The target is the DNA polymerase III subunit chi from Pseudomonadota.

Target sequence: MLQRVDFYILNSHQDQDRWRILSTLLGRQWLKGHRFHIHCRDQNECAELDSFLWQSDITDFLPHHRLDTEFAGDSPITLGHPQSWPEKRDILVNFDLHLPEAMHSFERVLEIVVQDPVWLDAQRDHYRQFKKMGLTPQIHKLG

Starting nanobody, numbered sequentially along the chain: EVQLVESGGGVVQPGGSLRLSCVASRIDIRHAVIAWYRQTPGNQRDWLATINSKGRTAYADSVKGRFTVSRDNAKNTVYLQMNSLRPEDTALYYCRDERRGYWGQGTLVTVSS

The predicted pose of the binder on its target:
Amino acid sequence: MLQRVDFYILNSHQDQDRWRILSTLLGRQWLKGHRFHIHCRDQNECAELDSFLWQSDITDFLPHHRLDTEFAGDSPITLGHPQSWPEKRDILVNFDLHLPEAMHSFERVLEIVVQDPVWLDAQRDHYRQFKKMGLTPQIHKLG
Amino acid sequence: EVQLVESGGGVVQPGGSLRLSCVASRIDIRHAVIAWYRQTPGNQRDWLATINSKGRTAYADSVKGRFTVSRDNAKNTVYLQMNSLRPEDTALYYCRDERRGYWGQGTLVTVSS
């Protein structure tokens, strides 16, 4: 089921730049008909990211909905956390330090990494885990 | 405080049409992101359509080609034109200001023969 992994590596040290890159990627991929799930570390990050995406000029036309609220259904972009997973989606964007077991149900996993030792260490561990699965992550170094 | 008021719901036969209105006050819809949702009893609210501040639109697959969202800036109003209505479109319809999180009170649409 899982067929592709992409790592986007930023020069920035600031977490919110991950969200700005996410906005750009969602804008491009939405036009291609893909369905996304964005996996956050916890409920607070999920709520903050949801607000960020609605305020971004790139993503404010892209419907996105938190699964831990009373609206869900046929949304092209869902947001969740470890206790909140969709039934079926195409692309997982992982913002957690851990690779979730649910990732195996997705066709593609994306990770966006900033220059933070904790996140860089987690990414190196994720890279090794994917390689053991027979998947070679594609690396995108962004300025 | 921001208020959104839906209207235009009613009873219509299958294949019929309705136009719903979402009138906003105390915000300028030219700079808002307004979406339409619907809800049946016992279920979560389903997203249907969105119009952003630049007038770009997006639709759920279930309503593409049948529903059209539009905006009249002079009336501070967003519309949902619903054509080729089906019994499964029966629901309470809401508009929402996505950036601010405000909901309208809803307008009921019933499609039955």

All structures and binding effects described here are inferred by computation, and none has been measured.

## Step 1

The starting nanobody has no reliable placement on the target, so none of its contacts can be assigned. What does K54Y+R96K+R99H, in its CDR2 and CDR3 loops, do?

The combination is expected to hurt. The placement remains uncertain, leaving no contacts to explain why, and the starting design stays.

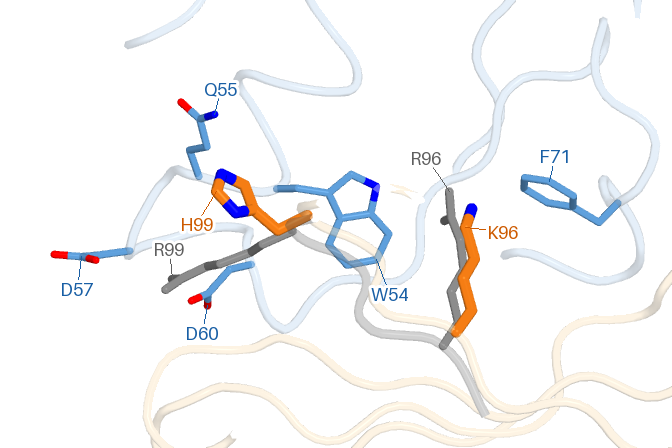
Binder R99H and R96K with target W54, Q55, D57, D60 and F71; old side chains are gray, new ones orange and target residues blue. These views use one predicted model apiece and draw its polar contacts as dashes; some don't hold up in repeat predictions, and the text doesn't count them.

## Step 2

Binder R99 still has no assignable partner. How does R99K fare?

It is predicted to be neutral and is not kept. The lysine only grazes target W54, and exchanging one long, positive side chain for another probably changes little.

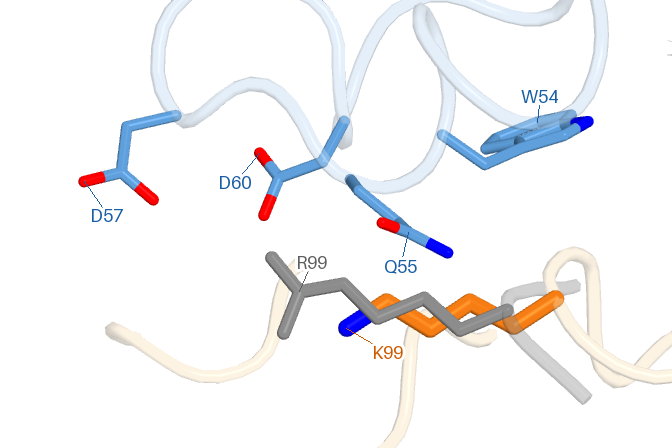
Binder R99K with target W54, Q55, D57 and D60.

## Step 3

Binder T50 and R56 in CDR2 and R99 in CDR3 are all polar, with no established contacts. What follows from T50F+R56M+R99L?

A large gain in affinity is expected, and this becomes the best design so far. F50 lies against target W54, F61, P63 and H65, M56 meets target F61, and L99 meets target W54 and Q55. Nonpolar side chains probably suit this largely aromatic patch because they bury it away from water, though no single mutation can take the credit.

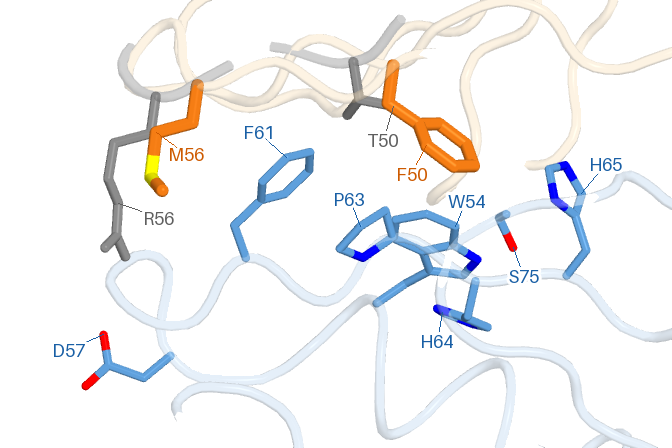
Binder T50F and R56M with target W54, D57, F61, P63, H64, H65 and S75.

## Step 4

In CDR3, binder R96 now rests against target F71. Can R96K, which keeps the charge, do the same job?

The swap is predicted to be strongly deleterious and is dropped. The nanobody loses its reliable placement. Charge alone seems insufficient: arginine's flat guanidinium group may lie against the aromatic ring in a way that lysine's tip cannot.

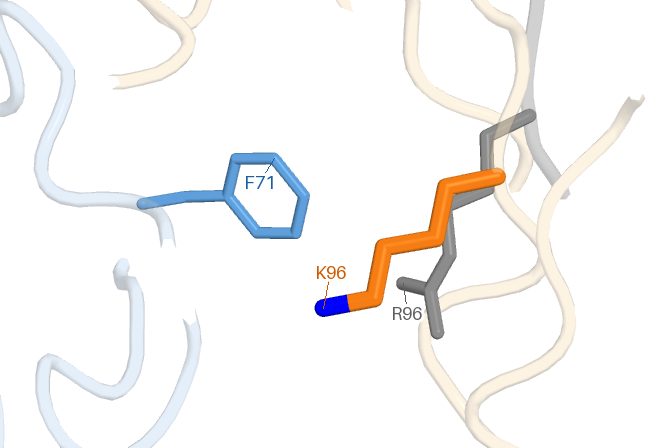
Binder R96K with target F71.

## Step 5

Binder V33, in CDR1, touches target W54. What happens with the longer side chain of V33M?

It is expected to reduce affinity sharply, so valine stays. No dependable binding arrangement remains, perhaps because the space beside the target's tryptophan fits only a compact residue.

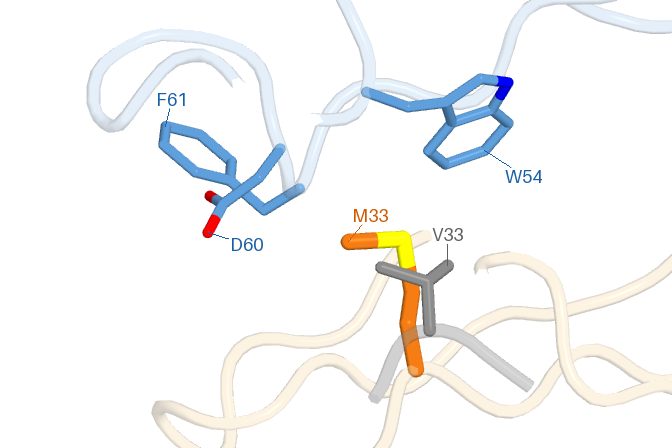
Binder V33M with target W54, D60 and F61.

## Step 6

Binder F50 contacts target W54, F61, P63 and H65. What does the larger ring system of F50W bring?

F50W is expected to hurt badly and is discarded. The model can no longer settle on a placement. A site bordered by so many target residues probably accommodates one ring but lacks room for two.

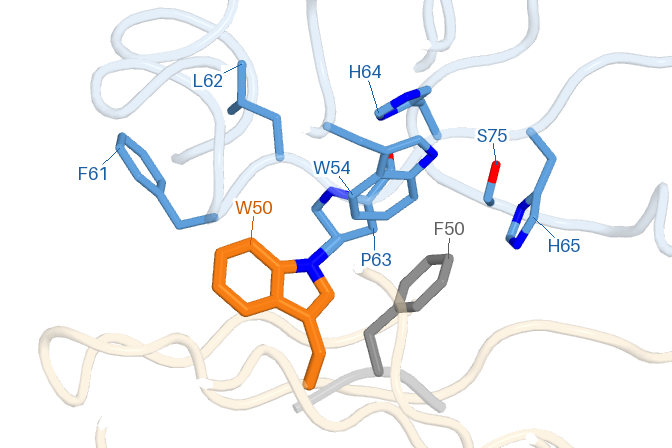
Binder F50W with target W54, F61, L62, P63, H64, H65 and S75.

## Step 7

Binder A32, in CDR1, has no consistent contact with the target. Does A32S matter?

It is predicted to be beneficial and joins the best design so far. Serine makes no lasting contact either, so the interface does not explain the gain. Its hydroxyl might influence the shape of the loop.

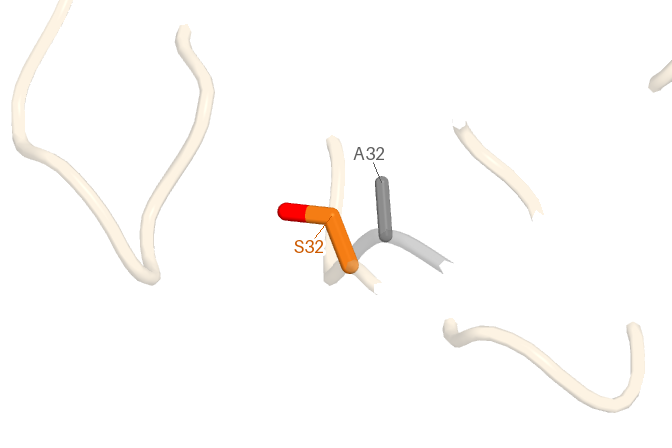
Binder A32S, with no target residue close enough to draw.

## Step 8

Binder N52 in CDR2 touches target F61, while E98 and L99 in CDR3 touch target W54. What is the effect of N52T+E98F+L99V?

Affinity is expected to be greatly reduced, and none of the three is kept. The placement becomes unreliable. Two branched side chains and a bulky ring may disturb the fit around the target's aromatics, but their effects cannot be separated.

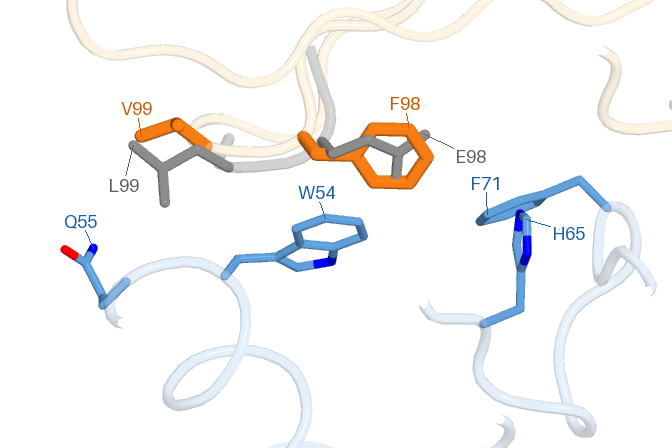
Binder E98F and L99V, overlaid on the earlier design's pose, with target W54, Q55, H65 and F71.

## Step 9

Binder I34, in CDR1, makes no regular contact with the target. What comes of shortening it with I34V?

The prediction is neutral, and isoleucine remains. Valine also stays clear of the target, and the nanobody apparently tolerates losing one carbon here.

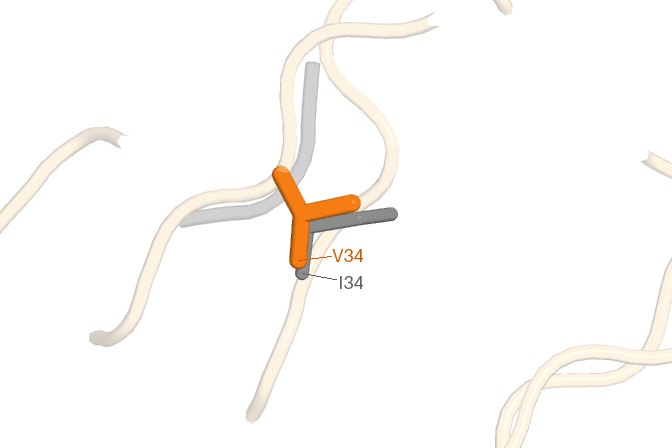
Binder I34V, with no target residue close enough to draw.

## Step 10

Binder N52 sits against target F61. How does N52L, similar in size but nonpolar, compare?

It is predicted to be highly deleterious and is set aside. The complex no longer has a well-defined arrangement. Despite the aromatic neighbor, this position seems to need asparagine's amide, possibly for hydrogen bonding.

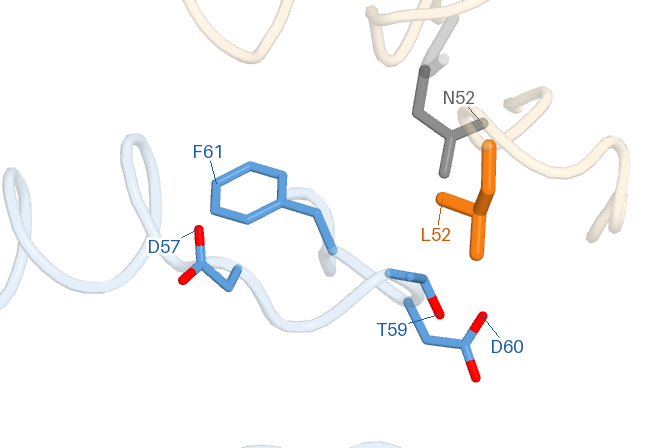
Binder N52L with target D57, T59, D60 and F61.

## Step 11

Binder F50 spans target W54, F61, P63 and H65, M56 touches target F61, and L99 touches target W54. What does F50V+M56L+L99S do?

The set is expected to hurt and is not carried forward. V50 keeps target W54 and F61 but loses P63 and H65, L56 still meets target F61, and S99 only brushes target W54. Binder R45 and W47 gain backbone-to-backbone hydrogen bonds with target A72, but these apparently do not make up for the thinner nonpolar coverage.

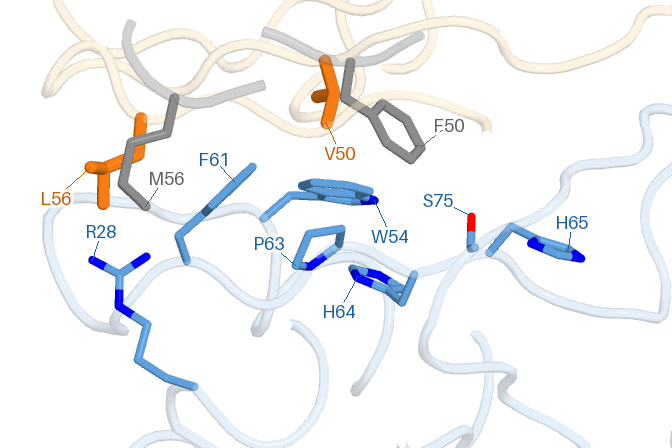
Binder F50V and M56L with target R28, W54, F61, P63, H64, H65 and S75.

## Step 12

Binder H31, in CDR1, has no persistent partner on the target. What does H31L change?

This mutation is expected to enhance affinity, so it enters the best design so far. Leucine finds no steady partner either, and the contacts offer no explanation.

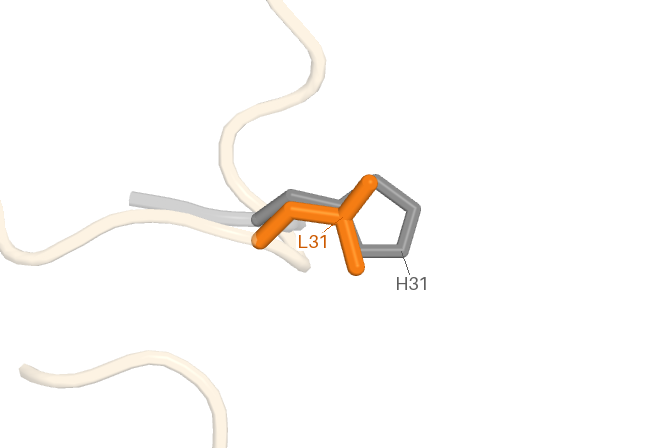
Binder H31L, with no target residue close enough to draw.

## Step 13

Binder D28 is another CDR1 residue without a stable target contact. What happens when D28S removes its charge?

D28S is expected to help and is carried forward. The serine does not engage the target, but binder V33 gains a contact with target F61. A small adjustment of the loop could be responsible.

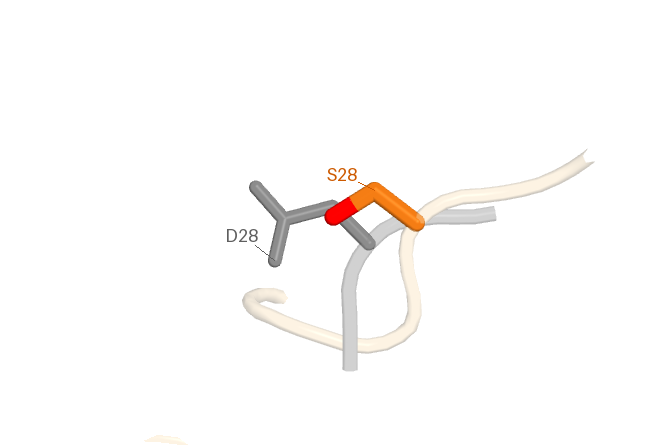
Binder D28S, with no target residue close enough to draw.

## Step 14

In the best design so far, binder K54 hydrogen-bonds to the backbone of target I58, T57 skims target W30 and F61, and L99 rests on target Q55. How does K54G+T57I+L99W fare?

It is predicted to be very deleterious and is rejected. No trustworthy placement survives. Glycine has no side chain to make lysine's hydrogen bond, and tryptophan may crowd position 99, but any of the three could be responsible.

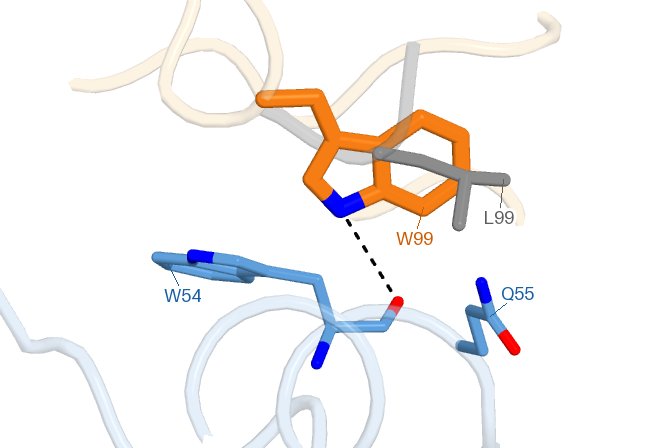
Binder L99W with target W54 and Q55.

## Step 15

Binder F50 now reaches target W54, F61, P63, H64 and H65, with M56 on target F61 and L99 on target Q55. What if F50T+M56R+L99R restores the starting residues?

A steep drop in affinity is expected, so the reversal is not kept. The nanobody shifts, and T50 and R56 touch only target F61. R99 contacts target Q55, hydrogen-bonds to the backbone of target W54 and forms salt bridges with target D57 and D60. Binder V33 trades target D57 and F61 for D60, and binder W47 loses target D74, while binder Y37 and R45 gain contacts with target H65 and F71, respectively. The new polar links probably cannot replace the lost nonpolar burial, since charged groups must shed water to pair.

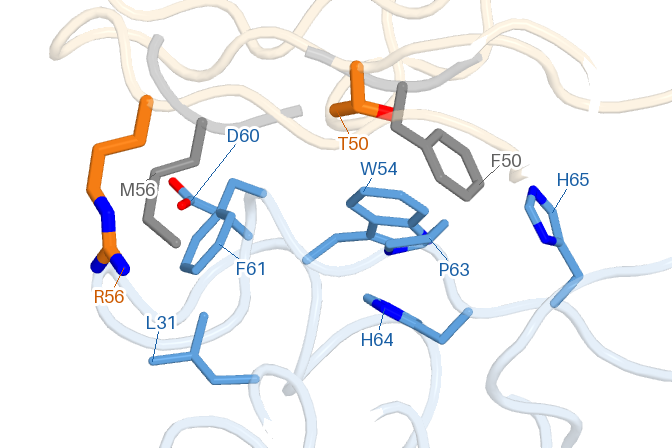
Binder F50T and M56R with target L31, W54, D60, F61, P63, H64 and H65.

## Step 16

Binder F50 covers the patch around target F61, R96 lies against target F71, and L99 meets target Q55. What is the result of F50V+R96L+L99E?

These mutations are expected to hurt severely and are dropped. The placement becomes uncertain. V50 was compatible with a defined complex in step 11, which casts suspicion on the loss of arginine or on a negative charge near target D57 and D60, though neither is isolated here.

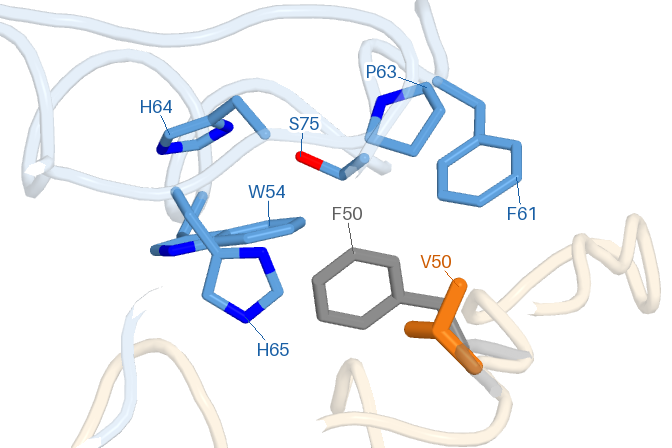
Binder F50V, overlaid on the earlier design's pose, with target W54, F61, P63, H64, H65 and S75.

## Step 17

Binder N52 now hydrogen-bonds to target D57 and lies against both D57 and F61. How does N52L behave in this setting?

Once more it is expected to reduce affinity greatly, and asparagine stays. The nanobody has no dependable placement. Leucine cannot donate a hydrogen bond and would put a nonpolar group beside the target's carboxylate, a likely reason for the loss.

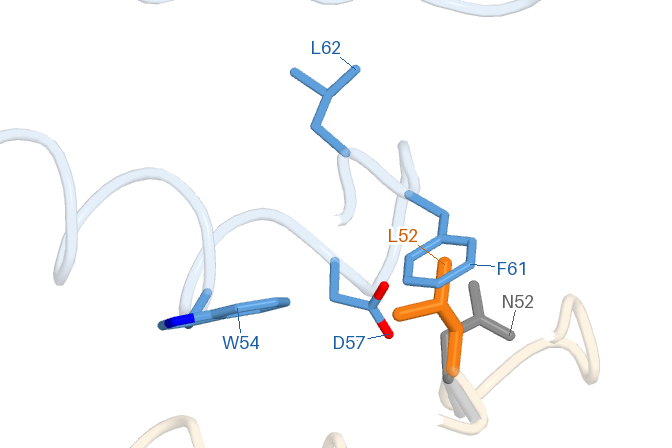
Binder N52L, overlaid on the earlier design's pose, with target W54, D57, F61 and L62.

## Step 18

Binder V33 touches target W54, D57 and F61, K54 bonds to the backbone of target I58, and R96 meets target F71. What do the three aromatics of V33Y+K54Y+R96W do?

They are predicted to be strongly deleterious and are not adopted. The binding arrangement is again unresolved. Crowding at position 33 would agree with step 5, but the lost lysine and arginine may matter as well.

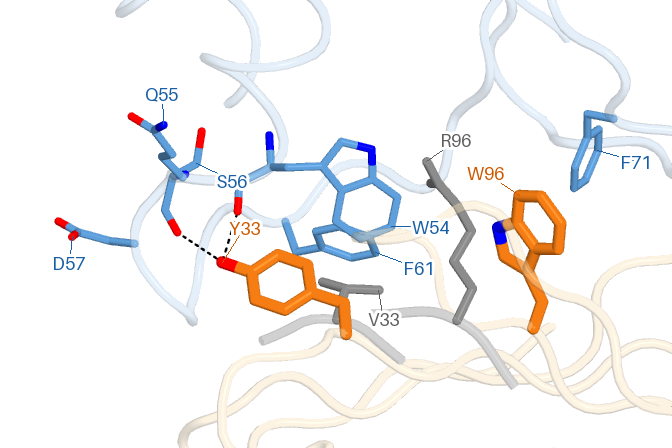
Binder V33Y and R96W with target W54, Q55, S56, D57, F61 and F71.

## What the predictions favor

The best design overall comes from step 13 and carries D28S+H31L+A32S+T50F+R56M+R99L. It has a confidently modelled interface and is predicted to bind far better than the start.

Final sequence: EVQLVESGGGVVQPGGSLRLSCVASRISIRLSVIAWYRQTPGNQRDWLAFINSKGMTAYADSVKGRFTVSRDNAKNTVYLQMNSLRPEDTALYYCRDELRGYWGQGTLVTVSS

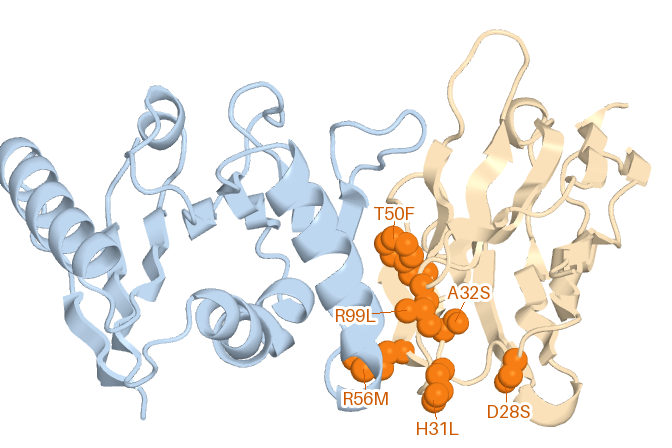
The final complex, with the target pale blue, the binder pale orange and side chains that differ from the start as orange spheres.

The predictions favor closely fitted nonpolar coverage of target W54, F61, P63, H64 and H65. Binder F50 touches all five, flanked by a compact V33 and by M56 on target F61, while L99 meets target Q55. The support for M56 and L99 comes only from combined mutations. Binder E98 adds a contact with target W54, and A58 with target W30 and P63.

Beside this patch, the favored partners are polar. Binder N52 and S53 hydrogen-bond to target D57, and K54 to the backbone of target I58. Target F71 is met by an arginine at binder position 96, together with framework Y37 and W103. In the rest of the unmutated framework, Q44 touches target E70, W47 touches target H65, D74 and S75, and Y37 also hydrogen-bonds to target H65.

In the binder's CDR1, S28, L31 and S32 are each predicted to help without steady target contacts. The predictions argue against extra bulk at binder positions 33 and 50, leucine at 52, lysine at 96, and giving up the nonpolar trio at 50, 56 and 99, even in exchange for salt bridges.